Scientist: The target is the bacterial thiamine biosynthesis protein ThiS: METVSVNGNIIEWTEGMTVRDVLNVMKYTFKLLIVDVNGEHVKRDQYDTYKVPKNSEVNVIHLMSGG

The starting antibody Fv, numbered sequentially along each chain, is: VH: EVQLVQSGAEVKKPGASVKVSCKASGFDIDYFLAHWVRQRPGQGLEWIGWILPEDGITMFDPKFQGKARITVDASISTAYLELSRLRSDDTAVYYCSRGLLHYWGQGTLVTVSS VL: AVVMTQTPLSLPVTLGQPASISCKSSQSAYDGFGNINLNWFQQRPGQSPKRLIYLASNRASGVPDRFSGSGSGTDFTLKISRVEAEDLGVYYCWQIGPGSFTFGQGTKLEIK

Predicted starting complex, target first:
């Protein structure tokens, strides 16, 4: 089984998987996100088209989180 | 292979300005979430600020607000740091970094002296 | 403003022995996803910093398994199970928080 890591959580990778697909699998619904794939920033208008490589480190940050 | 290549060392007088560049390569996307970090001689790392590529909005540590300016030219995958009203204690190595500090440039020494 | 406090600031070690570095945040690092955005960086002498640990406990790609991170809330630890000569340098914690990104002061790992 091929995988990607999303905020340290391992999920199944499928051919053609996009950032949008990752966000849907993780149920990440916040409006203001920063998405990073292997150190590359993915803009909000690219979520539907950016293909996530297998074995990627994906980091999703919510800018408005409390702290 | 991801690389961040910074412009060469600079020597400036107090009161001058400097603009350091940081060119990224090895990505499929030219948008550049850039951070700048400085390290004064014998000191630790100080985060200066970042720029969000979607909106061009910058955020700075309060210490650098009004002193630093960050821009990105996405067409050539290059980020810039501009510092104004330089003082001798701005002498430091200035690093660019990309992503969530995943990749770091080689650093640019800026020396401010009379 | 978030203050990151590292202890010790200087850590003399014997090669082959374990090392432990503490990082304490003045505010909780949890985000809206329940993640701790606490990171560790290594800077070898004369080099740029390098990412070691992300999200408190995940090793970055290419980082040897002798490095481990742990902690929760405001208290975090970087451990090296067996120090090697290449591990000498300065270690920084870094927190992603609202309004700013903050480094600790650094911990210099050096030979006794």
């Amino acid at each position: 089984m091929e995988t990607v890591s999303v905020n340290g959580n391992i999920i199944e990778w499928t051919e053609g998987m996009t950032v949008r697909d990752v966000l849907n699998v993780m149920k990440y619904t916040f409006k203001l996100l920063i998405v990073d794939v292997n150190g590359e920033h993915v803009k909000r208008d690219q979520y539907d088209t950016y293909k996530v490589p297998k074995n990627s480190e994906v980091n999703v940050i919510h800018l408005m989180s409390g702290g | 292979e991801v690389q961040l290549v910074q412009s060469g060392a600079e020597v400036k007088k107090p009161g001058a300005s400097v603009k350091v560049s940081c060119k990224a390569s090895g990505f499929d996307i030219d948008y550049f979430l850039a951070h700048w970090v400085r390290q004064r001689p014998g000191q630790g790392l100080e985060w200066i600020g970042w720029i969000l590529p979607e909106d061009g909005i910058t955020m700075f540590d309060p210490k650098f607000q009004g002193k630093a300016r960050i821009t990105v030219d996405a067409s050539i995958s290059t980020a810039y740091l501009e510092l104004s009203r330089l003082r001798s204690d701005d002498t430091a190595v200035y690093y660019c970094s990309r992503g969530l500090l995943h990749y770091w440039g080689q650093g640019t020494l800026v020396t401010v002296s009379s | 403003a978030v203050v990151m406090t590292q202890t010790p600031l200087s850590l003399p070690v014997t090669l082959g022995q374990p090392a432990s570095i503490s990082c304490k945040s003045s505010q909780s690092a949890y985000d809206g996803f329940g993640n701790i955005n606490l990171n560790w960086f290594q800077q070898r002498p004369g080099q740029s910093p390098k990412r070691l640990i992300y999200l408190a406990s995940n090793r970055a790609s290419g980082v040897p398994d002798r490095f481990s991170g742990s902690g929760s809330g405001t208290d975090f630890t970087l451990k090296i199970s067996r120090v090697e000569a290449e591990d000498l340098g300065v270690y920084y914690c870094w927190q992603i928080g609202p309004g700013s990104f903050t480094f600790g002061q650094g911990t210099k790992l050096e030979i006794k």

Colleague: Every structure and outcome here comes from computational prediction, not from measurement.

Scientist: The first variant changes heavy leucine 100 to isoleucine and light isoleucine 96 to asparagine. What happens?

Colleague: Heavy Leu100 rests against target Asp36, Asn59 and Ile61, and light Ile96 also meets Ile61. The pair is predicted to weaken binding greatly. Ile100 loses Asp36 and Asn96 makes no stable contact, probably leaving hydrophobic Ile61 less well covered.

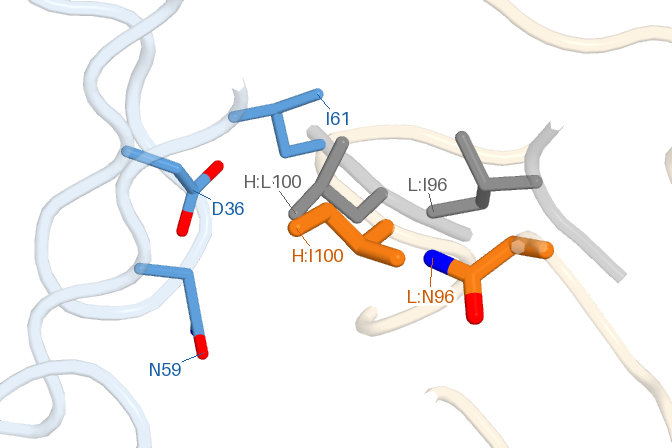
Heavy leucine 100 to isoleucine and light isoleucine 96 to asparagine near target Asp36, Asn59 and Ile61, with old side chains gray, new ones orange and target residues blue. These views use one predicted model apiece and draw its polar contacts as dashes; the description keeps to bonds found in a majority of the models.

Scientist: What about heavy leucine 100 to isoleucine, heavy histidine 102 to tyrosine and light glycine 97 to leucine?

Colleague: Heavy His102 hydrogen-bonds to target Asp36 and touches Gly39; light Gly97 has no regular partner. These are expected to hurt badly. No reliable complex emerges, so contacts cannot explain why.

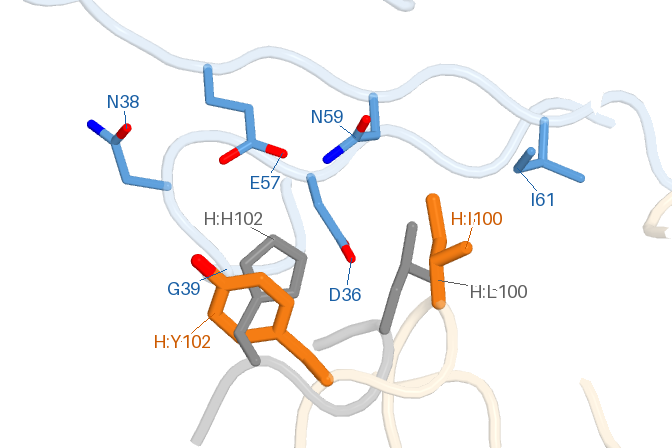
Heavy leucine 100 to isoleucine and histidine 102 to tyrosine near target Asp36, Gly39 and Ile61.

Scientist: And heavy leucine 33 to aspartate with light phenylalanine 33 to leucine?

Colleague: Heavy Leu33 contacts target His41, while light Phe33 nestles among target Tyr28, Phe30, Leu33 and Val60 through His62. Predicted binding weakens. The light-chain leucine keeps those neighbours, but the aspartate only grazes His41, which may prefer a nonpolar partner.

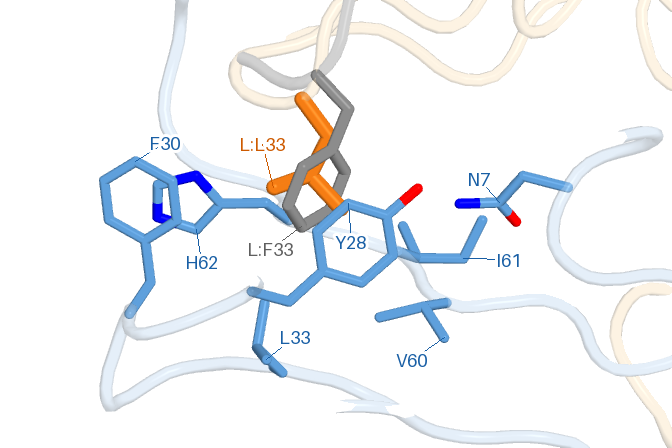
Light phenylalanine 33 to leucine among target Tyr28, Phe30, Leu33 and His62.

Scientist: How about heavy isoleucine 29 to valine and light proline 98 to glycine?

Colleague: Heavy Ile29 has no lasting contact, and light Pro98 brushes target Ser65. The variant is expected to hurt. Neither replacement gains a firm contact and heavy Glu54 packs less against target His41, but the cause is unclear.

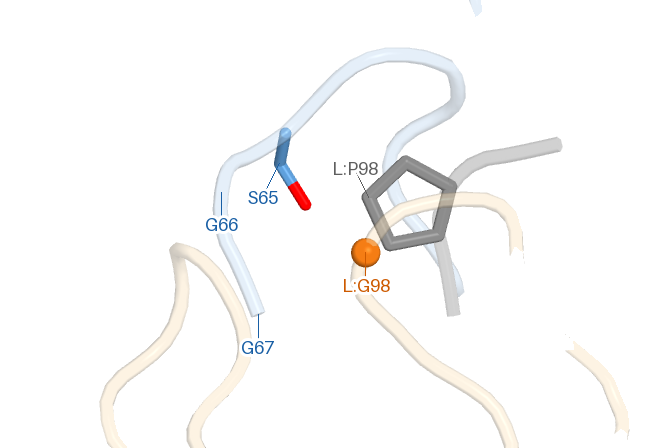
Light proline 98 to glycine near target Ser65 and Gly67.

Scientist: Suppose we change heavy proline 53 to serine, heavy leucine 100 to isoleucine and light phenylalanine 33 to tyrosine?

Colleague: Heavy Pro53 leans on target His41; the other two lie by target Ile61. Binding is predicted to weaken sharply. Tyr33 hydrogen-bonds to the backbone of target Thr29 and Phe30 but leaves Ile61, and Ile100 keeps its partners. Ser53 and heavy Leu33 lose His41, a plausible cost.

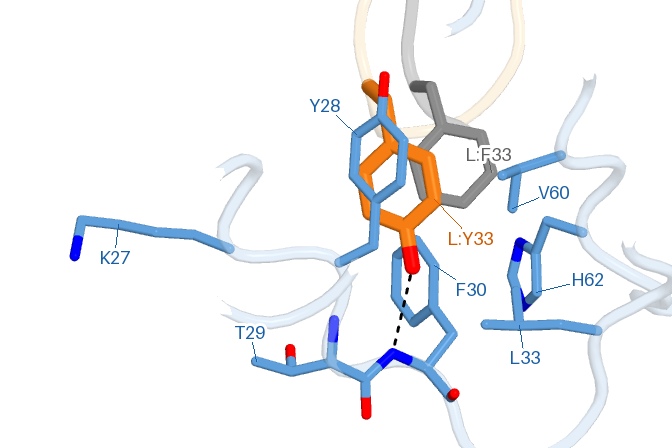
Light phenylalanine 33 to tyrosine near target Tyr28, Thr29 and Phe30.

Scientist: What of heavy leucine 33 to valine and heavy aspartate 55 to histidine?

Colleague: Leu33 meets target His41, and Asp55 forms a salt bridge with target Arg44. This is expected to hurt. His55 trades that bridge for a hydrogen bond to target Leu33's backbone. Val33 still reaches His41, but heavy Pro53 and Glu54 no longer pack there, which may contribute.

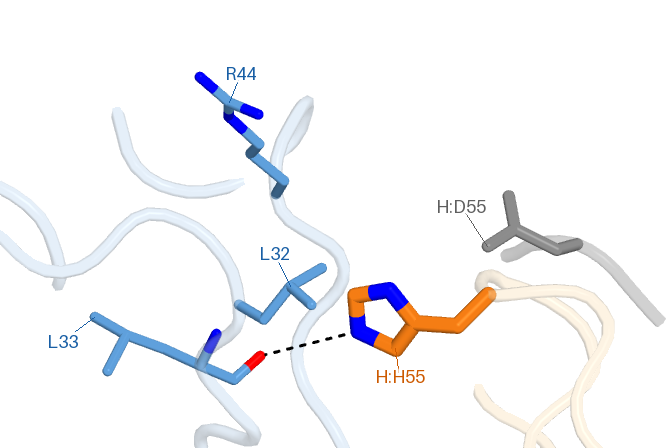
Heavy aspartate 55 to histidine near target Leu33 and Arg44.

Scientist: And heavy histidine 102 to tyrosine with light asparagine 35 to aspartate?

Colleague: Heavy His102 bonds to target Asp36, and light Asn35 sits against target Asn7. The prediction is much weaker binding. With no dependable pose, neither substitution can be singled out.

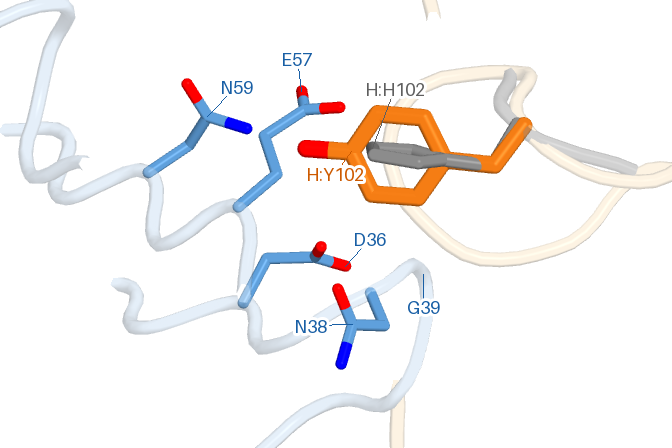
Heavy histidine 102 to tyrosine near target Asp36 and Gly39, with the variant laid onto the earlier design's pose.

Scientist: What comes of heavy isoleucine 29 to threonine and heavy tyrosine 31 to phenylalanine?

Colleague: Neither original residue holds the target consistently. Predicted binding stays about the same, so the start remains the best design so far. Thr29 hydrogen-bonds to target Glu40 and Phe31 meets target His41 and Lys43. Heavy Asp28 now approaches the similarly charged Glu40, perhaps offsetting those gains.

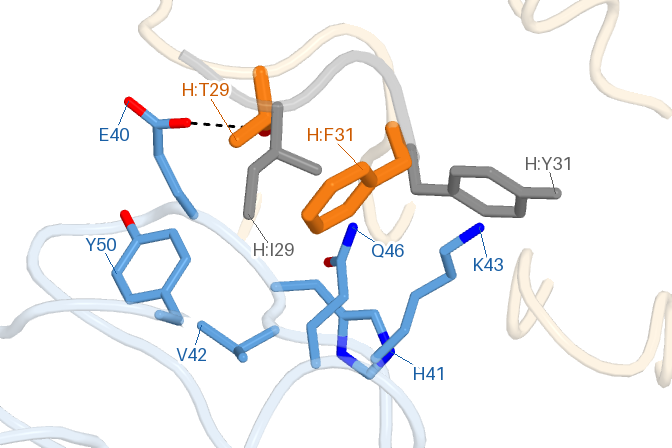
Heavy isoleucine 29 to threonine and tyrosine 31 to phenylalanine near target Glu40, His41 and Lys43.

Scientist: How about heavy leucine 52 to phenylalanine and heavy arginine 98 to alanine?

Colleague: Leu52 lies against target Ile34, while Arg98 skims target Gly39 and Glu40. Together they are predicted to strengthen binding, making this the best design so far. Phe52 may cover hydrophobic Ile34 more fully, or the small Ala98 may relieve crowding. The gain comes despite heavy Glu54 and Asp55 losing their salt bridges to target Arg44.

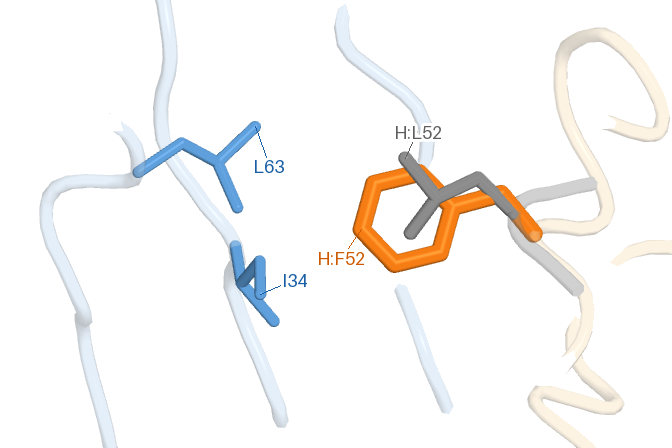
Heavy leucine 52 to phenylalanine near target Ile34 and Leu63.

Scientist: From there, what about heavy isoleucine 29 to asparagine and heavy alanine 98 to serine?

Colleague: Ile29 still lacks a partner, and Ala98 grazes target Gly39. The pair is expected to help, and both carry forward. Asn29 hydrogen-bonds to target Glu40 and Gln46, and heavy Asp28 to target Glu40 and Tyr50, although heavy Asp30 loses a salt bridge to target Lys43. An amide plausibly suits this polar surface, but Ser98, still barely in contact, may contribute too.

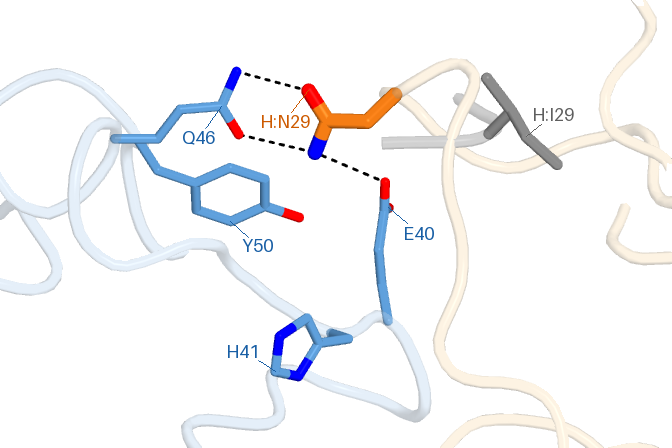
Heavy isoleucine 29 to asparagine near target Glu40, Gln46 and Tyr50, with the old binder laid onto the new pose.

Scientist: And heavy tyrosine 103 to glutamine, light aspartate 31 to tyrosine and light asparagine 37 to leucine?

Colleague: Heavy Tyr103 bonds to target Asn38's backbone and covers Gly39. Light Asp31 skims the target around His62, and light Asn37 meets target Ile61. A large loss of binding is predicted. The light-chain replacements add little, and Gln103 keeps the hydrogen bond but loses Gly39, whose exposed backbone may suit a flat ring.

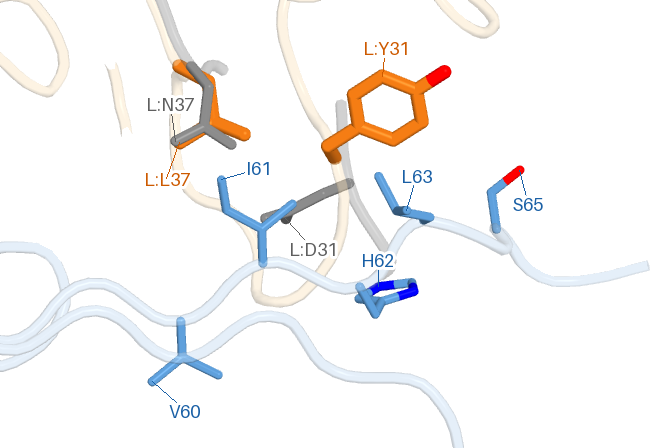
Light aspartate 31 to tyrosine and asparagine 37 to leucine near target Ile61, His62 and Leu63.

Scientist: What about heavy phenylalanine 27 to arginine and heavy asparagine 29 to threonine?

Colleague: Phe27 rests on target Glu40, and Asn29 bonds to Glu40 and Gln46. They are expected to hurt. Arg27 hardly reaches Glu40 despite its opposite charge. Thr29 touches target Tyr50 but keeps only the backbone bond to Glu40, so lost packing and hydrogen bonds may both matter.

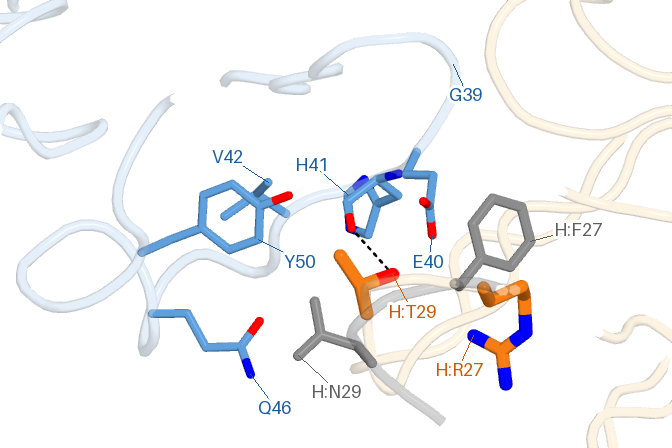
Heavy phenylalanine 27 to arginine and asparagine 29 to threonine near target Glu40, Gln46 and Tyr50.

Scientist: Suppose we change heavy aspartate 28 to threonine, heavy asparagine 29 to glutamine and light phenylalanine 33 to tyrosine?

Colleague: Both heavy residues bond to target Glu40, with Asp28 also reaching Tyr50; light Phe33 occupies its hydrophobic patch. Predicted binding is essentially unchanged, and none is kept. Thr28 removes the charge repulsion but loses Tyr50, Gln29 retains target Gln46, and Tyr33 again trades packing for backbone hydrogen bonds. The effects may cancel.

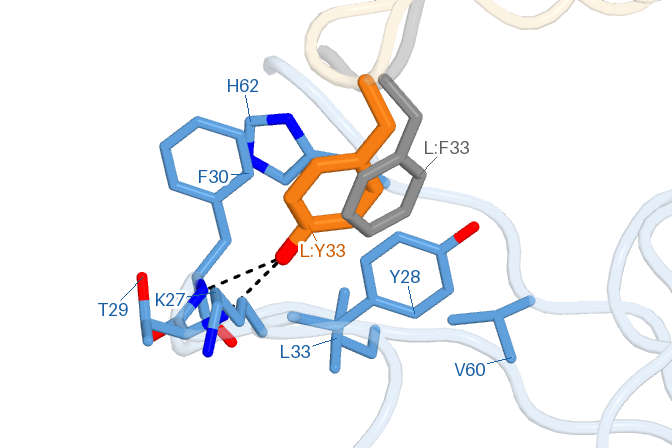
Light phenylalanine 33 to tyrosine beside target Thr29, Phe30 and His62.

Scientist: And heavy glycine 99 to glutamine, light glycine 32 to asparagine and light asparagine 37 to arginine?

Colleague: Heavy Gly99 grazes target Asp36 and Gly39, light Gly32 lies near target Phe30 and His62, and light Asn37 touches target Ile61. Expect these to hurt severely. The complex cannot be modelled reliably; crowding by three larger residues is only a guess.

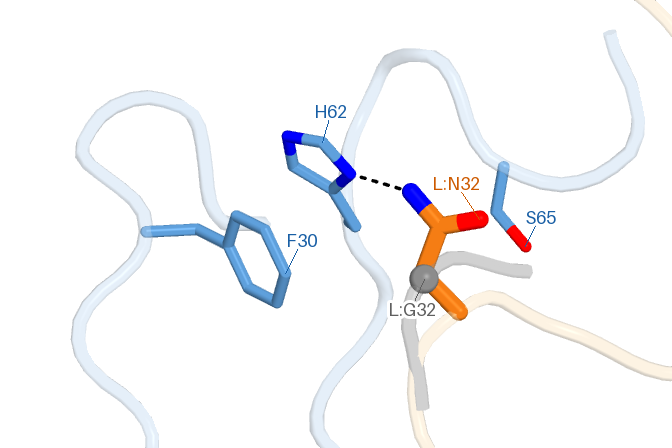
Light glycine 32 to asparagine near target Phe30, His62 and Ser65.

Scientist: What of heavy histidine 102 to tyrosine, light phenylalanine 33 to tyrosine and light proline 98 to glycine?

Colleague: Heavy His102 bonds to target Asp36, light Phe33 sits by target Tyr28 and Phe30, and light Pro98 brushes target Leu63 and Ser65. The combination is predicted to strengthen binding and is kept. Tyr102 lies against target Asn38 and Gly39, while heavy Leu100 gains target Ile34 and a backbone hydrogen bond to Asp36, possibly explaining the gain. Tyr33 and Gly98 make only slight contact. Each substitution also appears in a variant that fares worse, so context probably matters.

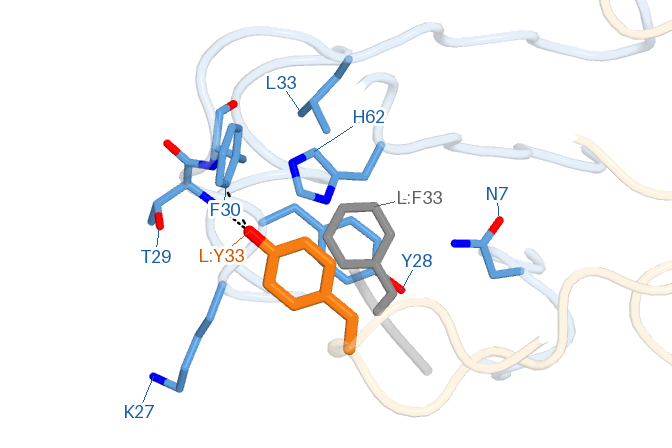
Light phenylalanine 33 to tyrosine near target Tyr28 and Phe30.

Scientist: Which design is best overall?

Colleague: That one, predicted to bind far more strongly than the start. It carries heavy Asn29, Phe52, Ser98 and Tyr102 with light Tyr33 and Gly98: VH: EVQLVQSGAEVKKPGASVKVSCKASGFDNDYFLAHWVRQRPGQGLEWIGWIFPEDGITMFDPKFQGKARITVDASISTAYLELSRLRSDDTAVYYCSSGLLYYWGQGTLVTVSS VL: AVVMTQTPLSLPVTLGQPASISCKSSQSAYDGYGNINLNWFQQRPGQSPKRLIYLASNRASGVPDRFSGSGSGTDFTLKISRVEAEDLGVYYCWQIGGGSFTFGQGTKLEIK

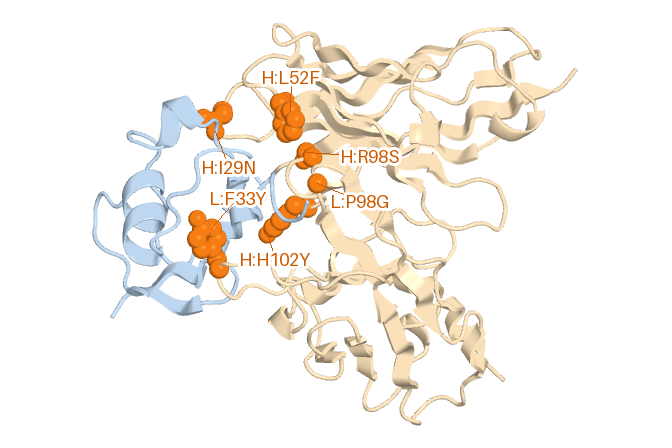
The final complex, with the target pale blue, the binder pale orange and side chains differing from the start as orange spheres.

Scientist: So what does this target want?

Colleague: The predictions favor hydrophobic cover for target Ile34, Ile61 and Leu63, supplied by heavy Trp50, Phe52 and Leu100 and light Ile96. Target His41 takes packing from heavy Tyr31, Leu33 and Pro53, plus a hydrogen bond from heavy Glu54. Around target Glu40 and Tyr50, they favor hydrogen-bonding residues at heavy 28 and 29, with an amide at 29, alongside heavy Phe27. Heavy Tyr102 and Tyr103 lay rings over target Asn38 and Gly39, and light Arg51 pairs with target Glu57.

They disfavor variants with isoleucine at heavy 100, less packing on target His41, or larger residues replacing heavy Gly99 and light Gly32 and Gly97. Since substitutions always come in groups, these preferences remain inferences.